Client: What is the target, and where does the binder sit?

Consultant: It is a four helix bundle protein. The site is mostly helical, combining a stretch near the N-terminus with one near the C-terminus.

Client: The binder is an antibody Fv, numbered sequentially along each chain. These are the sequences.

Target: MTHKDLEVYKLSLDLVEEIYSLTKDFPSSENYGLTSQLRRAAVSLPSNIAEGSSRGSTKDFIRFLNIASGSLSEVETQLIIAERIGYVAFPDTLKNNINSIQKMLYRLKQALTKKIND

Starting design: VH: QVQLQQSGPRLVRPSQTLSLTCAISGDSISNKYAGWSWIRQSPSRGLEWLGRTLRINGWSNDYAVSVKSRITVNPDTSRNQFTLQLNSVTPEDTALYYCARSNPGLVGLGHELAYWGQGTLVTVSS VL: QSALTQPASVSGSPGQSITISCTGTSSDIEFNDFISWYQQHPDKAPKVLLYEVSKRPSGVSSRFSGSKSGNTASLTISGLQAEDQADYHCSSHRLFGGSVFGGGTKLTVL

Modelled complex:
């Protein structure tokens, strides 16, 4: 069983696709600004899940899941910024997806923490 | 309004394959915000989730451990339906079978089963 | 048996409040917000009453509420009515996809 079997990893990949789709219509002046930052933060989410899963310790996995959660919060904040400055509407469906991924990351971290303490 | 219409045989002999179909109206099988599940119900085991298919990173399937070696759930995009195949059935597979769709209100997760088919009672007997 | 434990039956009188419990592991309940409740009348498919512990779909009465504490999720039905007589099932969505159900609870309205 690998990270590829985790529902949160699969949804994280879909989020990356959504971010690339939303940002392709951003002004070209943002190519090295908000567009680049959003895409980097979005890609970091599944990347940290995968890297944490590949480490040899459960403690490392939890640490990388914390980094993944931070990246997801960064995506949410940058989407709020993009909406306020008029580049995109932040869809409710995407807001719900981000919230669900955060809940799934929390749940996975708690399960792993319980496994250490048992 | 999403509707799920089930079809398939009500009698299957031991060792054969149980095959059921769930036709979808009011939504697309390709809706990646929904999961497409099979559940069965018997007096001895209650409700038992069997498996699902969903369009995430291509088509992805999740199966209950109890049936994982025998089950296949297939989407059929051309007919807007999905199927259950359960191989090598025994009388313990006798149950009321339901198809269901998750509620897309939690985008991409498809967790709660908001829409159910009418049910198909399948008896496995000689 | 069932991954989630529910009482086999509960009963109440019209106007009363009753609570149905659903107990599981920390992974299935305590740390999991993807918990749903279903109502099933005889010869009918289950109908979702609550999702994500306590959220009600459109059209579900506010008499139905949910909560959890530790490893136990709870469905509370206030102002019990005759039509509430049904089977009630809890479910939990798991980390690797898929769901598990409780054994079900038969509610009798006296």
């Amino acid at each position: 069983m690998t990270h590829k079997d985790l529902e949160v990893y699969k949804l994280s990949l879909d989020l990356v696709e959504e971010i690339y789709s939303l940002t392709k219509d951003f002004p070209s002046s943002e190519n090295y600004g908000l567009t680049s930052q959003l895409r980097r933060a979005a890609v970091s989410l599944p990347s940290n899940i995968a890297e944490g899963s590949s480490r040899g310790s459960t403690k490392d996995f939890i640490r990388f899941l914390n980094i993944a959660s931070g990246s997801l919060s960064e995506v949410e904040t940058q989407l709020i910024i993009a909406e306020r400055i008029g580049y995109v509407a932040f869809p409710d469906t995407l807001k719900n997806n981000i919230n669900s991924i955060q809940k799934m990351l929390y749940r996975l971290k708690q399960a792993l923490t319980k496994k250490i303490n048992d | 309004q999403v509707q799920l219409q089930q079809s398939g045989p009500r009698l299957v002999r031991p060792s054969q394959t149980l095959s059921l179909t769930c036709a979808i109206s009011g939504d697309s099988i390709s809706n990646k915000y929904a999961g497409w599940s099979w559940i069965r119900q018997s007096p001895s085991r209650g409700l038992e989730w069997l498996g699902r298919t969903l369009r995430i990173n291509g088509w992805s399937n999740d199966y209950a451990v109890s049936v994982k070696s025998r089950i296949t759930v297939n989407p059929d995009t051309s007919r807007n339906q999905f199927t259950l195949q359960l191989n090598s059935v025994t009388p313990e597979d006798t149950a009321l079978y339901y198809c269901a769709r998750s509620n897309p209100g939690l985008v991409g997760l498809g967790h709660e089963l908001a829409y159910w088919g009418q049910g198909t009672l399948v008896t496995v007997s000689s | 048996q069932s991954a989630l434990t529910q009482p086999a039956s509960v009963s109440g009188s019209p106007g009363q409040s009753i609570t149905i419990s659903c107990t599981g592991t920390s992974s299935d309940i305590e740390f999991n917000d993807f918990i749903s409740w279903y109502q099933q009348h005889p010869d009918k498919a289950p109908k979702v009453l609550l999702y994500e512990v306590s959220k009600r779909p459109s059209g579900v009465s506010s008499r139905f509420s949910g909560s959890k504490s530790g490893n136990t999720a709870s469905l509370t039905i206030s102002g019990l009515q005759a039509e509430d007589q049904a089977d009630y099932h809890c479910s939990s969505h798991r980390l690797f996809g898929g769901s598990v159900f409780g054994g079900g609870t038969k509610l009798t309205v006296l």

Consultant: All structures and outcomes here are computed predictions, with no assay behind them. I mark binder residues VH or VL; the rest belong to the target.

Client: The first step is VL His93 to Asn. The histidine rests against target Glu7 and hydrogen-bonds to it, while its backbone bonds to Arg107. Is the binder predicted to attach better?

Consultant: No, it is predicted to attach far less well, and no reliable pose emerges. Losing the Glu7 contact may matter in this setting. The starting design remains the current lead.

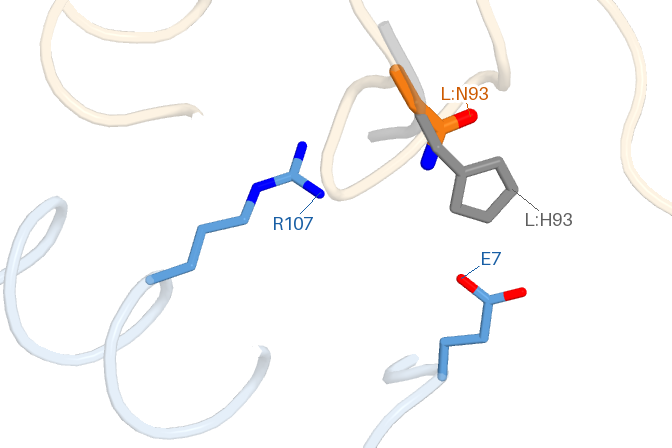
VL His93 to Asn, with the old side chain gray, the new one orange, and target Glu7 and Arg107 blue. Here and below, any dashes link polar atoms that lie close in one sampled model; a bond that most other predictions lack is treated as absent in the text.

Client: What do VH Tyr33 to Lys and VH Gly108 to Ala together do to predicted affinity? The tyrosine grazes target Glu18, and the glycine grazes Glu7 and Leu11.

Consultant: Nothing meaningful; modelled affinity holds steady, and neither is kept. The lysine finds no lasting partner. The alanine's backbone hydrogen-bonds to Asn97, but VH Asn57 loses its bond to Asp14, so gain and loss may cancel.

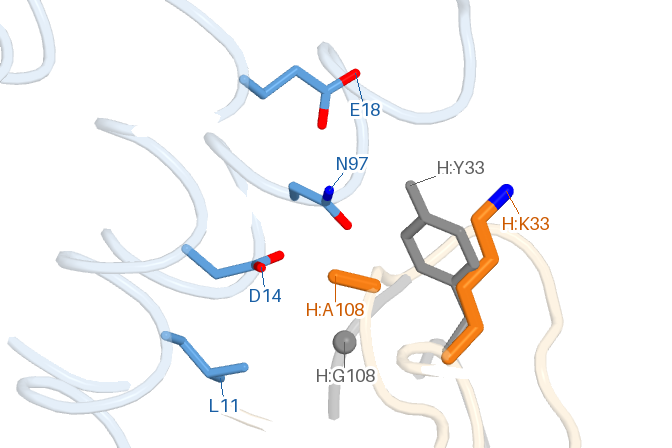
VH Tyr33 to Lys and Gly108 to Ala, with target Leu11, Asp14, Glu18 and Asn97.

Client: VL Ser26 just brushes target Lys114. If Ser26 to Glu were the only change, would predicted binding remain the same?

Consultant: Yes, it is expected to stay about the same, so serine stays. The glutamate lies against Lys114 and forms a salt bridge, perhaps offset by the loss of the bridge between VH Lys32 and target Glu17.

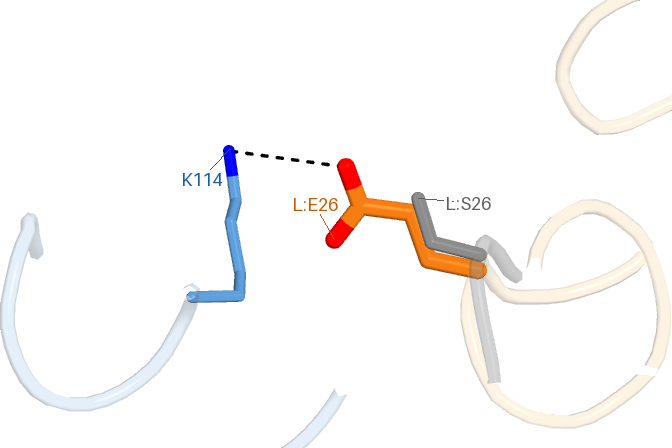
VL Ser26 to Glu, with target Lys114.

Client: Next come VH Leu109 to Arg and VL Phe96 to Leu. The original leucine contacts target Leu11 and Ser100; the phenylalanine covers Met1, Asp5 and Leu6. Is the predicted binder better or worse?

Consultant: A far worse binder is predicted, with no dependable pose, and both are dropped. A charge beside Leu11 could be costly, as could removing the broad aromatic ring, but this step cannot separate them.

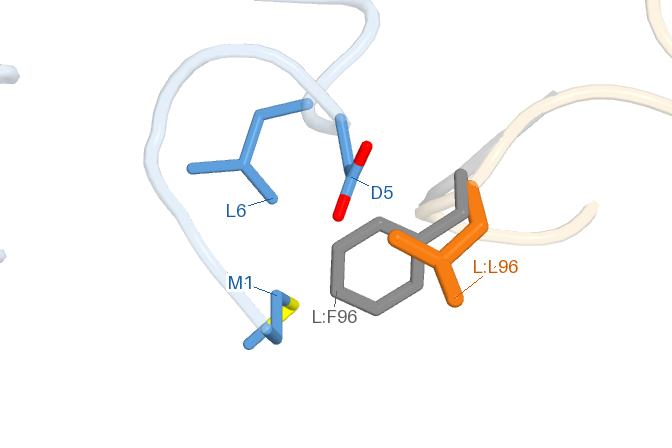
VL Phe96 to Leu, with target Met1, Asp5 and Leu6.

Client: Is attachment expected to improve after VL Asp33 to Lys and VL Phe34 to Tyr? The aspartate skims target Lys103, and the phenylalanine sits against Met104.

Consultant: No, predicted attachment is much weaker, and the placement is uncertain. Lysine might repel Lys103, or the added hydroxyl might fit poorly beside nonpolar Met104. Neither carries forward.

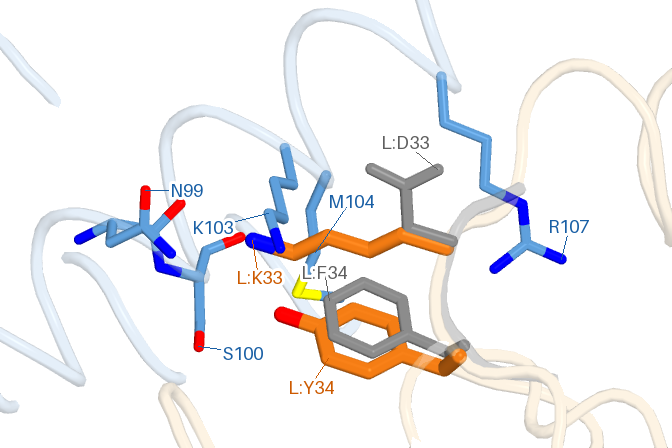
VL Asp33 to Lys and Phe34 to Tyr, overlaid on the earlier pose, with target Ser100, Lys103 and Met104.

Client: VL Lys55 lies near target Lys103, another positive charge. What does Lys55 to Glu do to computed affinity?

Consultant: It lowers computed affinity, so lysine stays. Charge alone would suggest the opposite, and without a trustworthy pose the contacts don't explain the result.

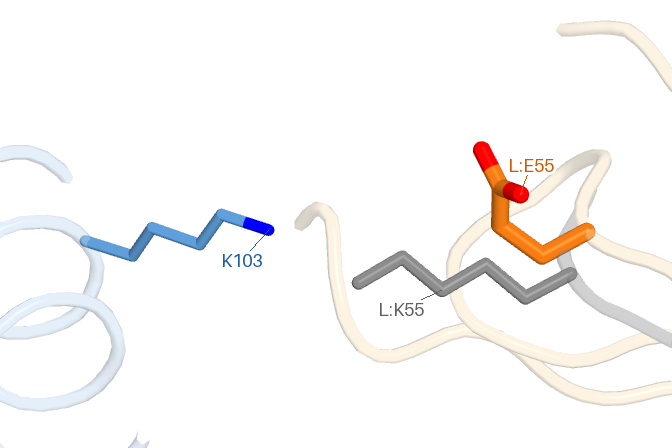
VL Lys55 to Glu, with target Lys103.

Client: Take VL Arg94 to Tyr with VL Leu95 to Gln. The arginine lightly touches target Glu7 and Arg107. The leucine lies against Arg107 and Leu108 and bonds to Glu7 backbone to backbone. Would predicted binding remain the same?

Consultant: No, it is predicted to fall sharply, with no settled pose, and the pair is discarded. Polar glutamine may be a poor replacement for leucine's packing, though the tyrosine could also be responsible.

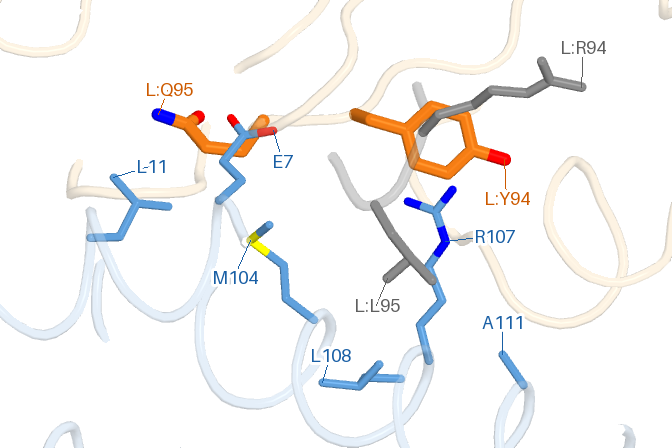
VL Arg94 to Tyr and Leu95 to Gln, overlaid on the earlier pose, with target Glu7, Arg107 and Leu108.

Client: Do VH Ile56 to His and VH Val107 to His make a better or worse predicted binder? The isoleucine meets target Lys10, Leu11 and Asp14; the valine meets Asn97.

Consultant: Neither; the prediction stays comparable, and the current lead stands. VH His56 keeps only Lys10, while VH His107 still meets Asn97. VH Asn57 and VH Ser60 lose hydrogen bonds, and like charges approach each other around target Glu7 and Lys10. The contacts don't explain why this costs so little.

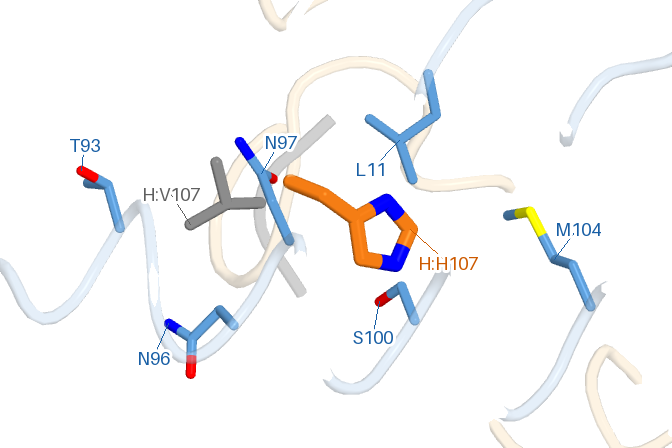
VH Val107 to His, with target Thr93, Asn96, Asn97 and Ser100.

Client: Now VL Arg94 to Thr alone, replacing that glancing contact with target Glu7 and Arg107. Is the binder predicted to attach better?

Consultant: Yes, it is predicted to attach far better, and this becomes the current lead. Threonine itself only grazes Arg107. VL Phe31 gains packing against Arg107, while VH Lys32 loses its Glu17 bridge and VH Asn57 its Asp14 bond. Plausibly, removing a long, positive side chain near Arg107 lets the surrounding loops settle.

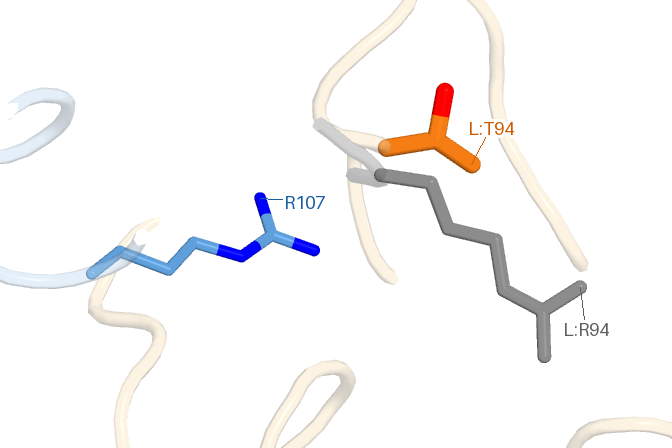
VL Arg94 to Thr, with target Arg107.

Client: In this lead, VH Lys32 bridges to target Asp14, and VH Gly108 brushes Asn97. What do Lys32 to Arg and Gly108 to His do to predicted affinity?

Consultant: Predicted affinity holds steady, so neither is retained. The arginine bridges to both Asp14 and Glu17. The histidine hydrogen-bonds to Asp14 and rests against it and Asn97. These polar contacts may only repay the cost of displacing water.

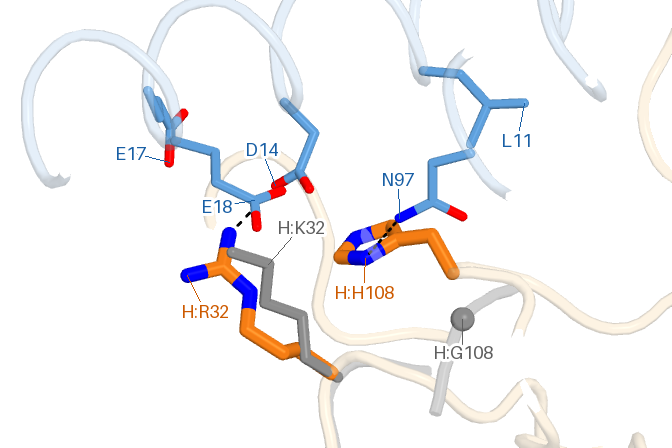
VH Lys32 to Arg and Gly108 to His, with target Asp14, Glu17 and Asn97.

Client: VH Leu109 now makes only light contact with target Glu7, Leu11, Asn97 and Ser100. With Leu109 to Met alone, would modelled binding remain the same?

Consultant: Yes, modelled binding is about the same, and leucine stays. Methionine settles against Ser100, suggesting that another nonpolar side chain of similar size can serve here.

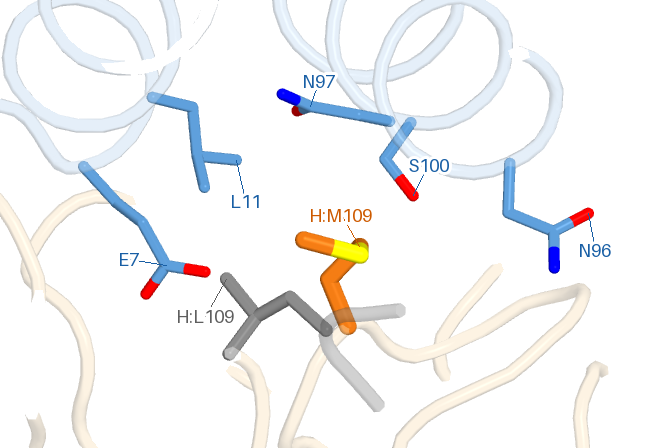
VH Leu109 to Met, with target Glu7, Leu11, Asn97 and Ser100.

Client: VL His93 to Asn comes up again, now beside VL Thr94. The histidine still contacts and hydrogen-bonds to target Glu7, with a backbone bond to Arg107. Is a better or worse binder predicted?

Consultant: A better binder is predicted, and it becomes the current lead. Asparagine gives up Glu7, keeps the backbone bond to Arg107 and adds a side-chain hydrogen bond to it. Only VL position 94 differs from the first step, so the effect depends on that neighbour. Threonine may let the loop present asparagine to Arg107.

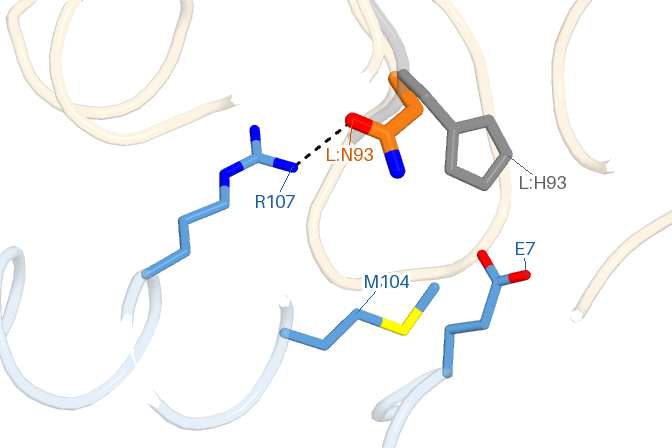
VL His93 to Asn, with target Glu7, Met104 and Arg107.

Client: Does predicted attachment improve with VH Asn57 to Phe and VL Gly97 to Lys? The asparagine leans on target Leu13 and hydrogen-bonds to Glu17; the glycine just reaches Glu7.

Consultant: No, predicted attachment is far poorer, with no credible pose, so both are set aside. Phenylalanine cannot make that hydrogen bond, and lysine may crowd or strain a loop shaped around glycine. Either could be the cause.

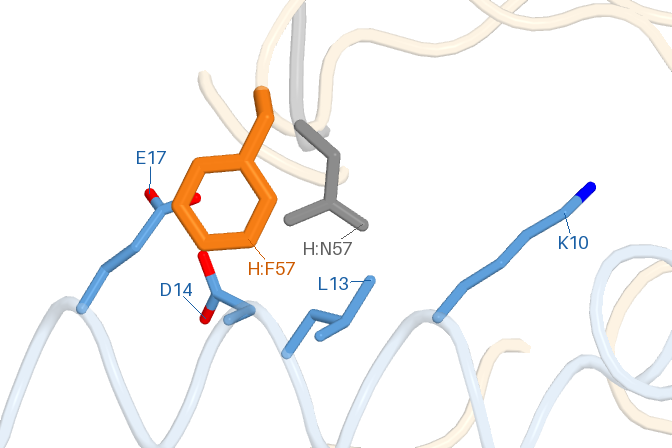
VH Asn57 to Phe, overlaid on the earlier pose, with target Leu13, Asp14 and Glu17.

Client: What do VH Val107 to Asn and VL Ser92 to Asn do to expected affinity? The valine now sits against target Asn96, and the serine skims Arg107.

Consultant: They raise expected affinity, and both join the current lead. VH Asn107 contacts Asp92 and Thr93, hydrogen-bonds to the Thr93 backbone, and bonds through its own backbone to Asn96. VL Asn92 still only skims Arg107. VH Leu109 gains contact with Glu7 and a backbone bond to Asn97, while target Arg107 loses a bridge from VL Asp28 and a bond from VL Asn32. The new VH bonds are a plausible reason, but neither substitution appears alone.

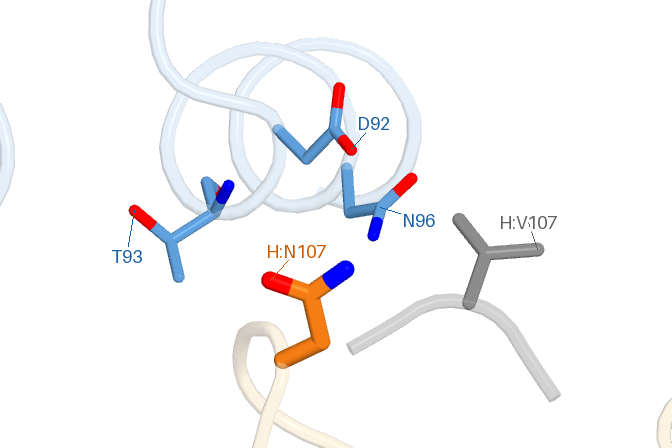
VH Val107 to Asn, with the old binder overlaid on the new pose beside target Asp92, Thr93 and Asn96.

Client: VH Asn57 rests on target Leu13. If Asn57 to Gly were the only difference, would predicted binding remain the same?

Consultant: Yes, it is predicted to be much the same, and asparagine stays. The glycine backbone hydrogen-bonds to Asp14, and VH Ile56 gains contact with Lys10, perhaps making up for the missing side chain.

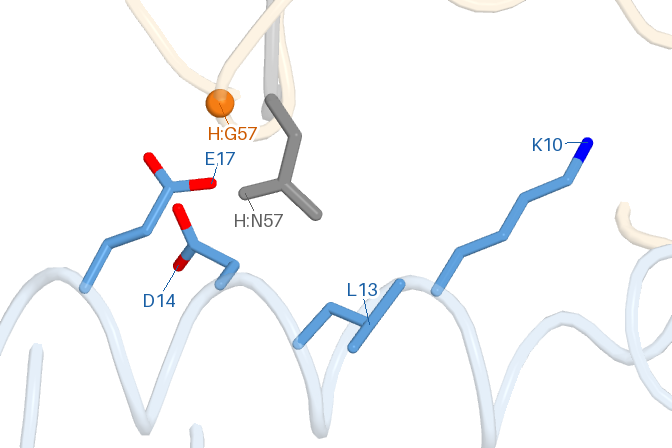
VH Asn57 to Gly, with target Lys10, Leu13 and Asp14.

Client: Do VH Gly108 to Ser and VL Asn32 to Tyr give a better or worse modelled binder? The glycine brushes target Thr93 and Asn97; the asparagine lies against Arg107.

Consultant: The modelled binder is far worse, and neither is kept. Neither new residue holds a steady contact. VH Leu109 trades Glu7 and Asn97 for Met104, and VL Asp33 loses its packing against Lys103, although VL Leu95 gains Leu108. Added bulk at either position may shift the loops.

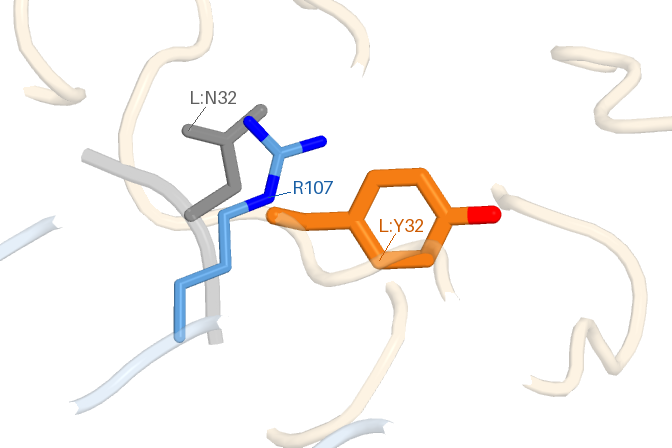
VL Asn32 to Tyr, with target Arg107.

Client: Which design is best overall?

Consultant: The one carrying VH Val107 to Asn and three VL substitutions: Ser92 to Asn, His93 to Asn and Arg94 to Thr. It is predicted to bind far better than the start, with a confidently modelled interface.

Final design: VH: QVQLQQSGPRLVRPSQTLSLTCAISGDSISNKYAGWSWIRQSPSRGLEWLGRTLRINGWSNDYAVSVKSRITVNPDTSRNQFTLQLNSVTPEDTALYYCARSNPGLNGLGHELAYWGQGTLVTVSS VL: QSALTQPASVSGSPGQSITISCTGTSSDIEFNDFISWYQQHPDKAPKVLLYEVSKRPSGVSSRFSGSKSGNTASLTISGLQAEDQADYHCSNNTLFGGSVFGGGTKLTVL

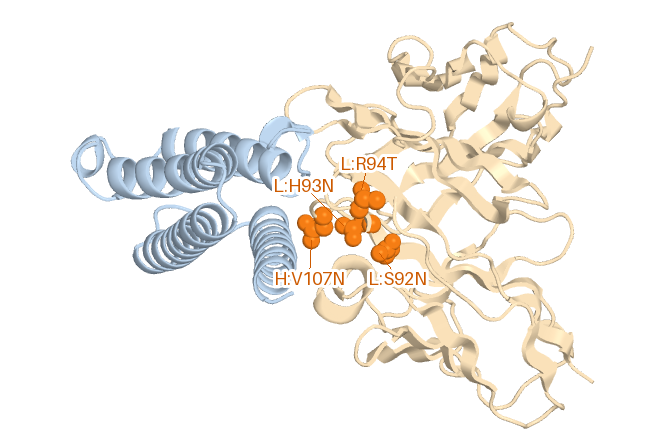
The whole final complex, with the target pale blue, the binder pale orange, and side chains that differ from the start as orange spheres.

Client: So what does this target want from a binder?

Consultant: The predictions favor surrounding target Arg107 with packing from VL Phe31, Asn32 and Leu95 and hydrogen bonds from VL Asn93, provided VL position 94 holds the small, neutral threonine. They retain aromatic rings at VL Phe34, against Met104, and VL Phe96, over the target's N-terminus. VH position 109 suits leucine or methionine, and VH Asn107, introduced together with VL Asn92, supplies hydrogen bonds to Thr93 and Asn96.

Complementary charges complete the modelled interface: VH Lys32 with target Asp14 and Glu18, VH Arg52 with Glu7, VH Asp62 with Lys10, and VL Asp33 and VL Glu52 with Lys103. Extra salt bridges bring no clear predicted gain.

The predictions argue against arginine at VL 94 and glutamate at VL 55. More tentatively, since these come from paired substitutions, they disfavor charge at VH 109, added polarity at VL 34 or 95, and bulk at VL 32 or 97.